User: The target is anthranilate synthase.

Target sequence: MILIIDLCRKPDSLSKTEFVNPVAEIVDSCGVIFKIMHYKEISCEDINKADGAILCGTALKDNEFLNDIKLFDWIKTINIPVMGVCAGIQVISGVFGGKVVKDKKIGMTKVSCVADDPVISKKEEFEAYELHNYSVTVPDCFIEIARSDDGIQAIKHKEKSVYGVVFHPEVRNEWVLKNFIISLI

Starting minibinder: QIEAFKEFLKKLKGMSFLDQLDALEELVNKNFSPEIVDDASDILEDLREVAESEDEEEQDDRLSRLISKIFGSKIDPDELKQLKKDIREQ

Predicted starting complex, target first:
């Protein structure tokens, strides 16, 4: 069971249809059982039942989840794979001691993979969709695995299957999410 | 509310994308609760930010999705499909 985590400030929001539902559609297309939950409603029992988790993005002005980073401390202690998408990378970086930094990007960006990785690996440069006001520093326990001319685009924990991407693979580059899900089998 | 929405659809024809967003925001402010107005504001602001960089088809698709979600249960699916087409032809 894949836990798809809604980071939008309001449960069942209009934003959910733009940032959460497309991720769920991709997970469903892989034939995997999933559950969508708002981040404030997740219990320890929900986490213990999950085989993997995806933290979804939010609208540009919605950074309310940043006030609640401690609710995500479980990412440090569990051994299931986790992927953070956009707002989700901000959560992951914050949990592991990184910082959220001002960096506004809207639109298509060229991204290159800069490390070997079984999930986020593409031979050629690819275009990715960015929609964010913030990026992150790379925590000491993470490495940069993809970048653009302007900075980091993906990070991975050195020892855990914990990933973060700055771009939105649910808009373009669905292979990122599909590879992550396939890696759970 | 459905009659106001149908009048709104007729007004969209011939407007720029930003003018369509202004019109939709005005409609939502006048006809919906403050909670729905606040909820919609996140997506409306995103759409204004992306307006310069998107082609008309993507703009129409994003606007149509927002309209569908705000008015969903009150709008026939065939009318939503026609709205998307009408917006694209502008």
């Amino acid at each position: 069971m894949i836990l798809i985590i809604d980071l939008c400030r309001k449960p069942d929001s209009l934003s959910k249809t733009e940032f959460v539902n497309p991720v769920a559609e991709i997970v469903d297309s892989c034939g995997v059982i999933f559950k969508i939950m708002h981040y404030k409603e997740i219990s320890c029992e929900d986490i213990n039942k999950a085989d993997g988790a995806i933290l979804c993005g939010t609208a540009l002005k919605d950074n309310e989840f940043l006030n609640d980073i401690k609710l995500f401390d479980w990412i440090k202690t569990i051994n299931i794979p986790v992927m953070g998408v956009c707002a989700g990378i901000q959560v992951i970086s914050g949990v592991f001691g990184g910082k959220v930094v001002k960096d506004k990007k809207i639109g298509m960006t060229k991204v290159s993979c800069v490390a070997d990785d079984p999930v986020i690996s593409k031979k050629e440069e690819f275009e990715a969709y960015e929609l964010h006001n913030y990026s992150v520093t790379v925590p000491d326990c993470f490495i940069e695995i993809a970048r653009s001319d302007d900075g980091i685009q993906a990070i991975k924990h050195k020892e855990k299957s914990v990933y973060g991407v700055v771009f939105h693979p649910e808009v373009r580059n669905e292979w990122v999410l599909k590879n992550f899900i396939i890696s759970l089998i | 509310q459905i009659e106001a929405f149908k009048e709104f659809l007729k007004k969209l024809k011939g407007m720029s994308f930003l003018d369509q967003l202004d019109a939709l925001e005005e409609l939502v402010n006048k006809n919906f609760s403050p909670e729905i107005v606040d909820d919609a504001s996140d997506i409306l602001e995103d759409l204004r930010e992306v307006a310069e960089s998107e082609d008309e088809e993507e703009q129409d698709d994003r606007l149509s999705r927002l309209i569908s979600k705000i008015f969903g249960s009150k709008i026939d699916p065939d009318e939503l499909k026609q709205l998307k087409k009408d917006i694209r032809e502008q």

All structures and binding effects here are computed, not measured, and may be mistaken. What does V50L do to the binder?

Model: It is expected to make a stronger binder. Val50, on the binder's third helix, touches only the target's Ile106, whereas leucine also reaches Tyr129 and Leu131. The longer side chain probably fills this hydrophobic patch more fully. V50L enters the baseline.

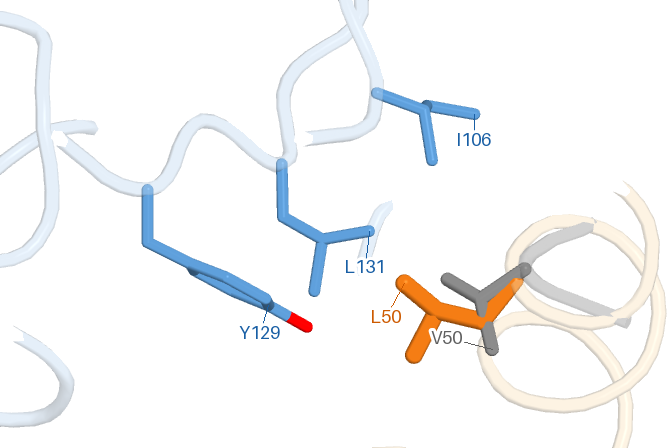
V50L beside target Ile106, Tyr129 and Leu131, with the old side chain gray, the new one orange and target residues blue. In every panel, a dashed line is a polar contact in that particular model; the description keeps to bonds found in a majority of the models.

User: What about D38V+A40L+S41Y?

Model: The calculation strongly disfavors this candidate and finds no reliable binding mode. In the baseline's third helix, Asp38 forms salt bridges with the target's Arg9 and Lys10, Ser41 hydrogen-bonds to its Lys61, and Ala40 grazes its Leu14. Removing an acid and adding bulk beside these basic loops plausibly hurts, though no single substitution can be blamed.

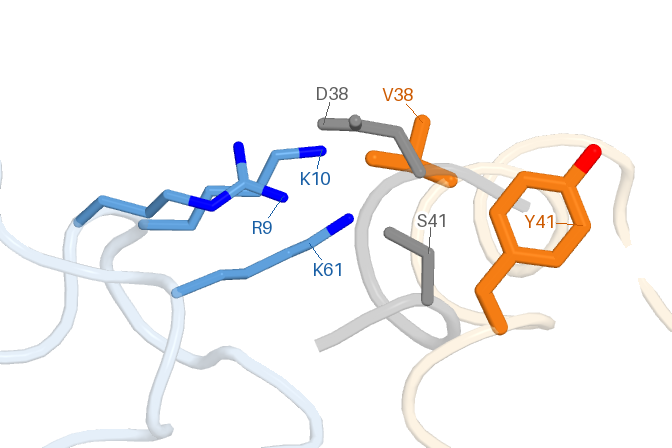
S41Y and D38V near target Arg9, Lys10 and Lys61, with the variant laid onto the earlier pose.

User: How does D46M+L50H+R62V fare?

Model: It is expected to be a much weaker binder, and its placement is uncertain. The baseline's Asp46 hydrogen-bonds to the backbone of target Leu60, while Arg62, on the fourth helix, pairs with target Glu18 and hydrogen-bonds to Tyr129. Methionine and valine can do neither job, and histidine brings polarity to the patch that Leu50 covers. Any of these could matter.

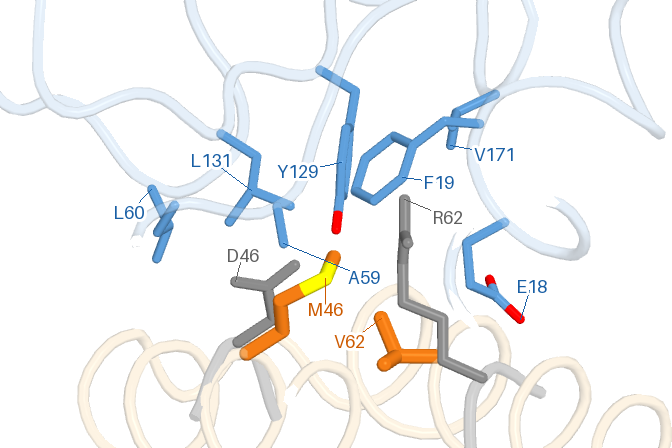
D46M and R62V near target Glu18, Leu60 and Tyr129, with the variant laid onto the earlier pose.

User: And L50Y alone?

Model: This is heavily disfavored by the calculation. Tyrosine still meets the target's Ile106 and Tyr129 but misses Leu131, and the binder's Glu45 loses its salt bridge to target Lys61. Since leucine is favored over valine, the likely reading is that the site welcomes extra aliphatic bulk but accommodates a large, rigid ring poorly.

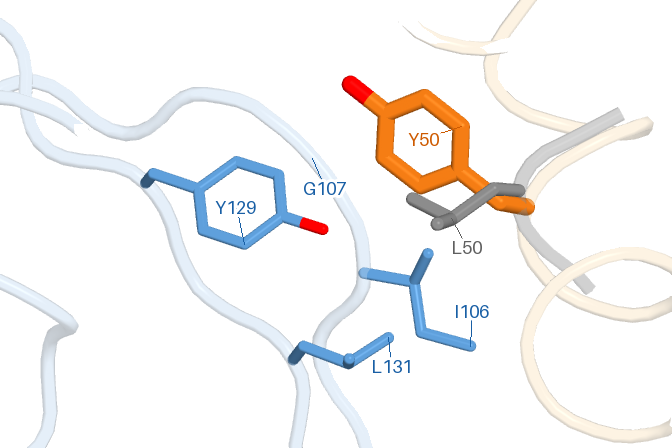
L50Y among target Ile106, Gly107, Tyr129 and Leu131.

User: What happens with D38T+I43N+D46V?

Model: A far weaker binder is expected, with no dependable docked structure. The candidate gives up the acid facing the target's Arg9 and Lys10, along with the side chain that bonds to its Leu60 backbone. It also makes the binder's Ile43, which rests against target Ser15 and Glu18, polar. These effects cannot be separated.

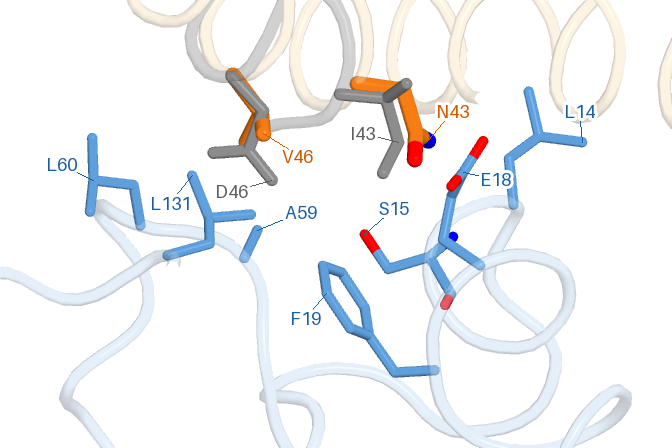
D46V and I43N near target Ser15, Glu18, Ala59 and Leu60.

User: What does E58I+K69V+I87L do?

Model: The calculation favors it. On the binder's fourth helix, Glu58 pairs with target Arg172 but also sits near the like-charged Glu18. Isoleucine gives up that pair, removes the repulsion and lies against target Met108 and Tyr129, while the binder's Glu57 picks up Arg172. Val69 keeps the lysine's contact with target Leu14 and adds Thr17. Position 87, on the fifth helix, has no lasting target contact either way. Better nonpolar contact may explain the gain, but the credit is shared, and all three join the baseline.

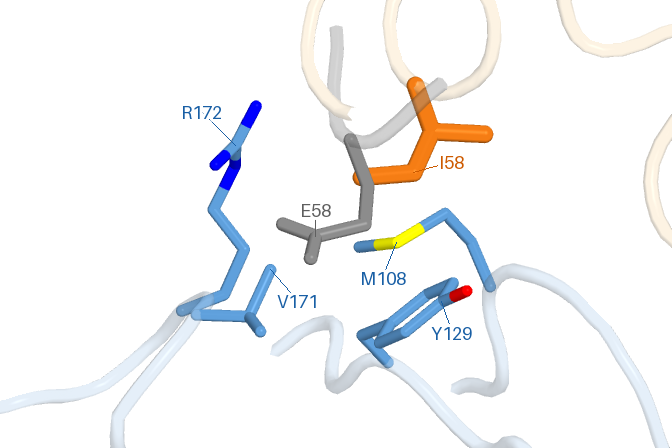
E58I near target Met108, Tyr129, Val171 and Arg172, with the old binder laid onto the new pose.

User: How about D61A?

Model: That candidate is expected to be a weaker binder. Asp61, on the binder's fourth helix, forms a salt bridge with target Arg172, whereas alanine makes no persistent contact. The binder's Ile58 also slips off target Met108. Some contacts appear elsewhere, but apparently they do not make up for the missing acid.

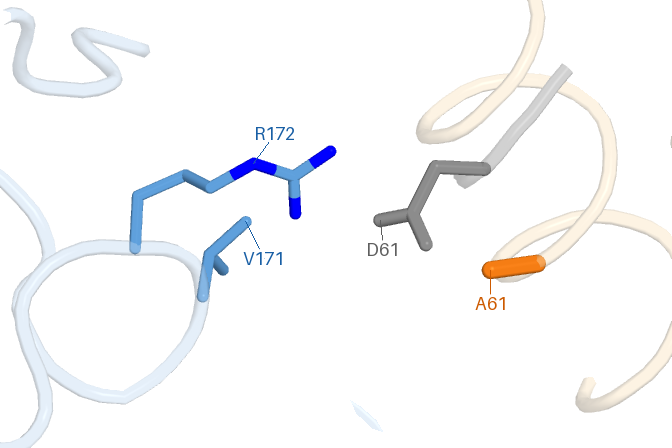
D61A beside target Val171 and Arg172.

User: And A40F+D42S+I58R?

Model: It is strongly disfavored by the calculation. Ser42 loses the salt bridge that the binder's Asp42 makes with target Arg9. Arg58 gains one with target Glu18 but leaves Met108, and Phe40 only brushes target Leu14, as alanine does. The lost charge pair and nonpolar contact may outweigh the new pair.

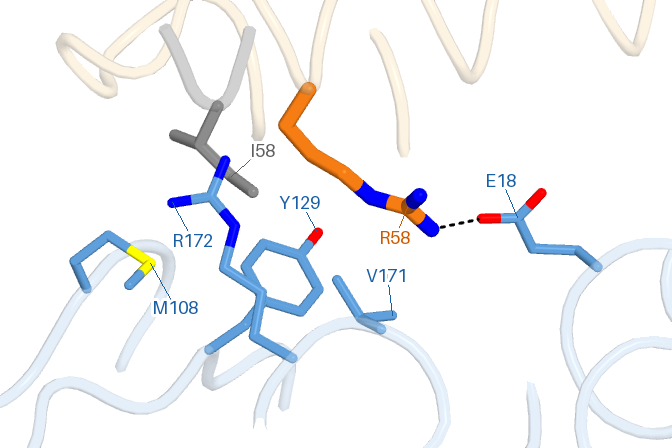
I58R among target Glu18, Met108, Tyr129, Val171 and Arg172.

User: What is the outlook for D39Y+D46I?

Model: It is expected to be a much weaker binder, and no trustworthy complex emerges. In the baseline, Asp39 on the third helix pairs with target Lys10 and hydrogen-bonds to the backbone of Leu14, while Asp46 bonds to the target's Leu60 backbone. Carboxylates suit exposed backbone amides, so bulky, uncharged replacements probably undo both anchors.

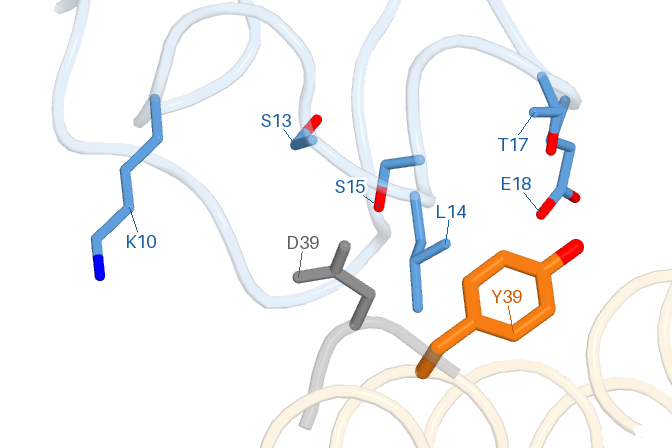
D39Y near target Lys10, Ser13, Leu14 and Ser15.

User: What about I43L+D61E?

Model: This pair is expected to give a stronger binder. Leu43 keeps the isoleucine's contacts with target Leu14 and Glu18 and extends to Ser15 and Phe19, suggesting that its shape fits this helical surface better. Glu61 preserves the salt bridge to target Arg172. The gain comes although the binder's Glu45 and Glu57 lose salt bridges and its Leu50 leaves target Tyr129. Neither substitution is tested alone, and both enter the baseline.

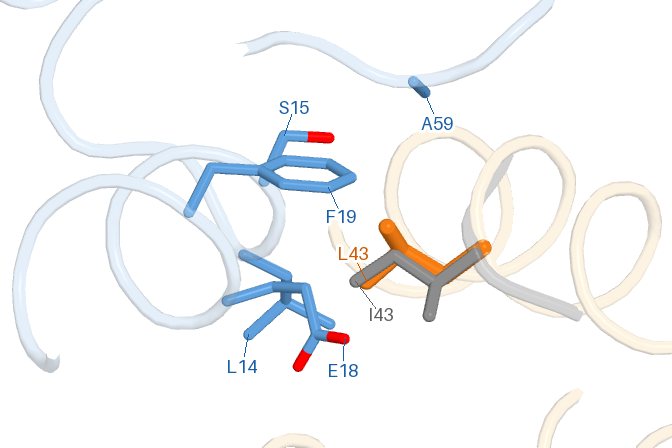
I43L among target Leu14, Ser15, Glu18, Phe19 and Ala59.

User: How does E45S+L50F+E61A compare?

Model: The calculation disfavors it by a wide margin. Ser45 still touches target Lys61 and Phe50 meets target Ile106 and Tyr129, but Ala61 drops the Arg172 salt bridge, and the binder's Leu43 loses target Phe19. A ring at 50 and alanine at 61 are each disfavored in earlier single substitutions, so both may contribute.

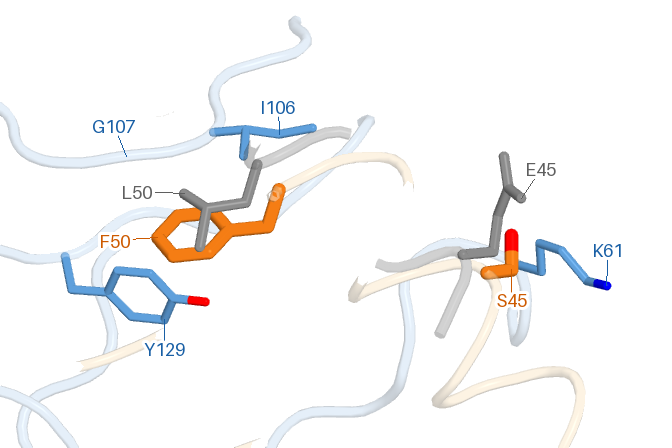
L50F and E45S near target Lys61, Ile106, Gly107 and Tyr129.

User: And D39E+E52K+R65H?

Model: The prediction is essentially unchanged, so the baseline stays. Glu39 keeps the hydrogen bond to the target's Leu14 backbone and touches Lys10 without a salt bridge. Lys52 brings a positive charge near target Lys104, where glutamate has no stable contact. On the fourth helix, His65 hydrogen-bonds to target Glu18, replacing the arginine's salt bridge there and dropping its bond to the Thr17 backbone. New contacts from binder Leu50 to target Tyr129 and from binder Val69 to target Glu18 may compensate.

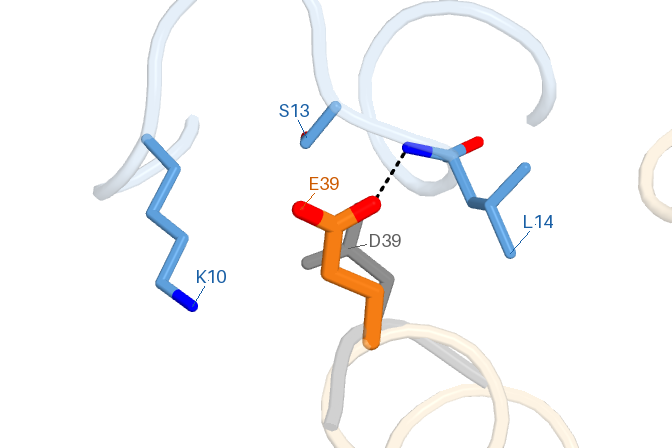
D39E beside target Lys10, Ser13 and Leu14.

User: What comes of A40F+D46Y+E61P?

Model: A far weaker binder is expected, with no credible placement on the target. Tyrosine would crowd the spot where Asp46 nestles against the target's Ala59, Leu60 and Leu131. Proline removes the acid facing target Arg172 and may distort the binder's fourth helix, and Phe40 adds bulk where alanine hardly meets the target. Their individual shares are unknown.

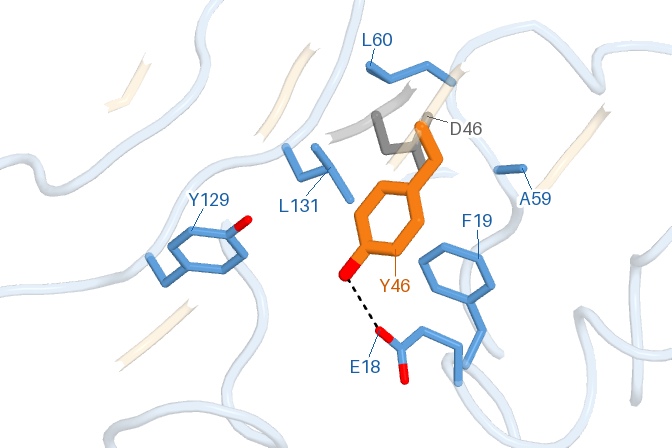
D46Y among target Glu18, Phe19, Ala59, Leu60, Tyr129 and Leu131.

User: What about R65H+K84V?

Model: It is neither favored nor disfavored, and is not carried forward. His65 again hydrogen-bonds to target Glu18, while position 84, on the binder's fifth helix, stays clear of the target as lysine or valine. This suggests that a hydrogen-bond donor can stand in for arginine.

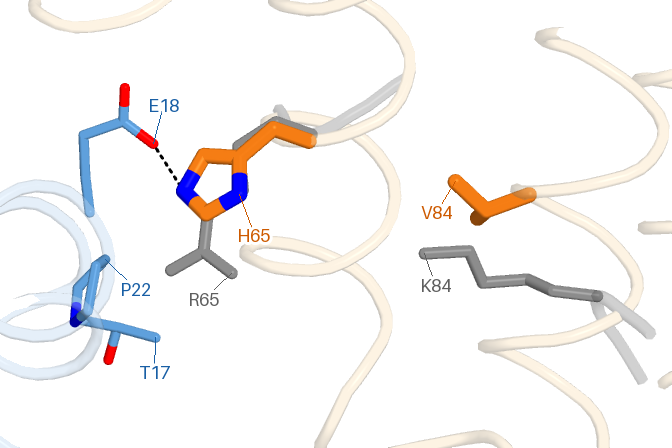
R65H and K84V, with target Thr17, Glu18 and Pro22.

User: And R65E?

Model: The calculation strongly disfavors it and cannot settle on a bound arrangement. Arginine pairs with the target's Glu18 and donates a hydrogen bond to its Thr17 backbone. Glutamate can do neither and would face a like charge. With histidine apparently tolerated, repulsion is a likelier cause than the loss of arginine itself.

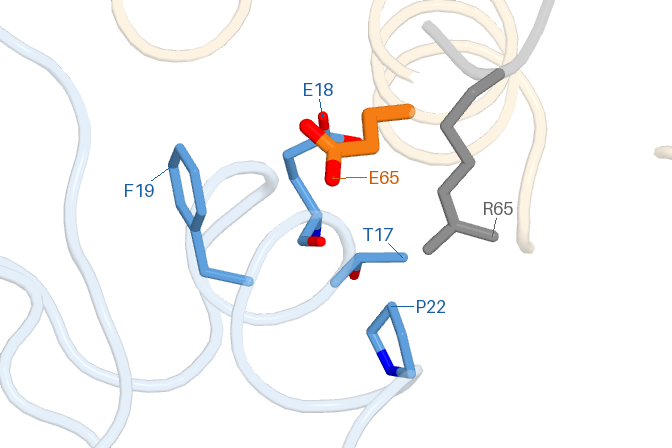
R65E near target Thr17, Glu18, Phe19 and Pro22, with the variant laid onto the earlier pose.

User: How does D39N+I70P do?

Model: It is expected to be a much weaker binder. Asn39 still touches the target's Ser13 and Leu14 but loses both the Lys10 salt bridge and the backbone hydrogen bond. Pro70 gives up the isoleucine's faint contact with target Leu14 and may disrupt the binder's fourth helix. Either could be responsible.

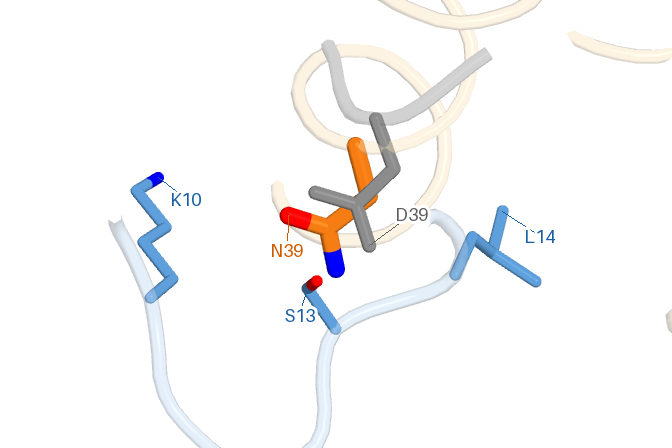
D39N beside target Lys10, Ser13 and Leu14.

User: What about D39Q+R65H?

Model: It comes out about level with the baseline in the calculation and is not kept. Gln39 loses the salt bridge to target Lys10 but retains the hydrogen bond to the Leu14 backbone, and His65 bonds to target Glu18 as before. Glutamate and glutamine at 39 both keep that backbone bond in tolerated candidates, so it may matter more than the charge.

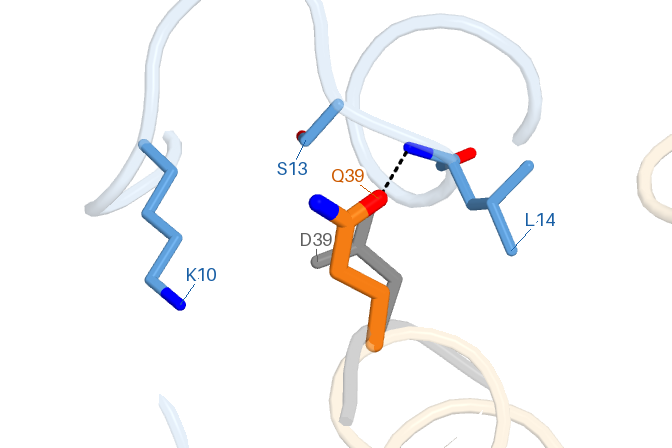
D39Q beside target Lys10, Ser13 and Leu14.

User: Which design is best overall, and what does this target want?

Model: The best carries I43L+V50L+E58I+D61E+K69V+I87L. It is expected to be a much stronger binder than the start, and its interface is modelled with confidence.

Final sequence: QIEAFKEFLKKLKGMSFLDQLDALEELVNKNFSPEIVDDASDLLEDLRELAESEDEEIQDERLSRLISVIFGSKIDPDELKQLKKDLREQ

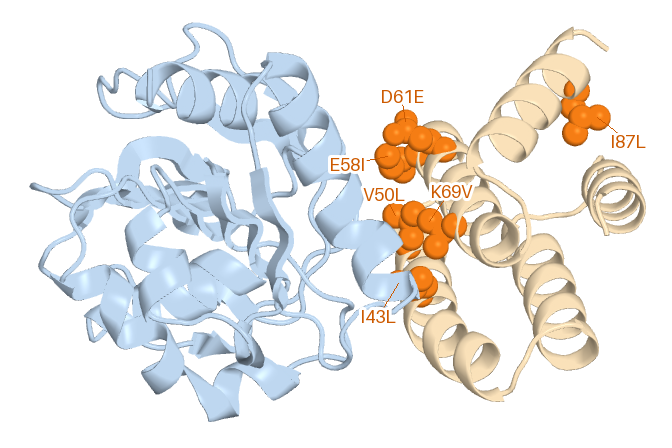
The whole final complex, with the target pale blue, the binder pale orange and side chains that differ from the start as orange spheres.

The predictions favor an interface built on the binder's third and fourth helices, with medium-sized aliphatic side chains at the nonpolar spots. Leu50 meets target Ile106, Leu43 meets target Leu14 and Phe19, Ile58 meets target Met108 and Tyr129, and Val69 meets target Leu14 and Thr17. Only Leu50 is supported by a substitution made alone.

Around these, they favor complementary polar groups. Binder positions 38 and 42 carry acids for target Arg9, 49 for Lys104 and 61 for Arg172. Position 39 appears to need a hydrogen-bond acceptor for the target's Leu14 backbone. Asp46 bonds to the target's Leu60 backbone, and every candidate replacing it is strongly disfavored, though each carries other changes. Facing target Glu18, the favored design has arginine at 62 and 65, with histidine tolerated at 65.

The predictions argue against aromatic rings at 50, an acid at 65 and removal of the acid at 61. On evidence from combined substitutions only, they also discourage hydrophobic replacements for the third helix's aspartates and proline in the fourth helix.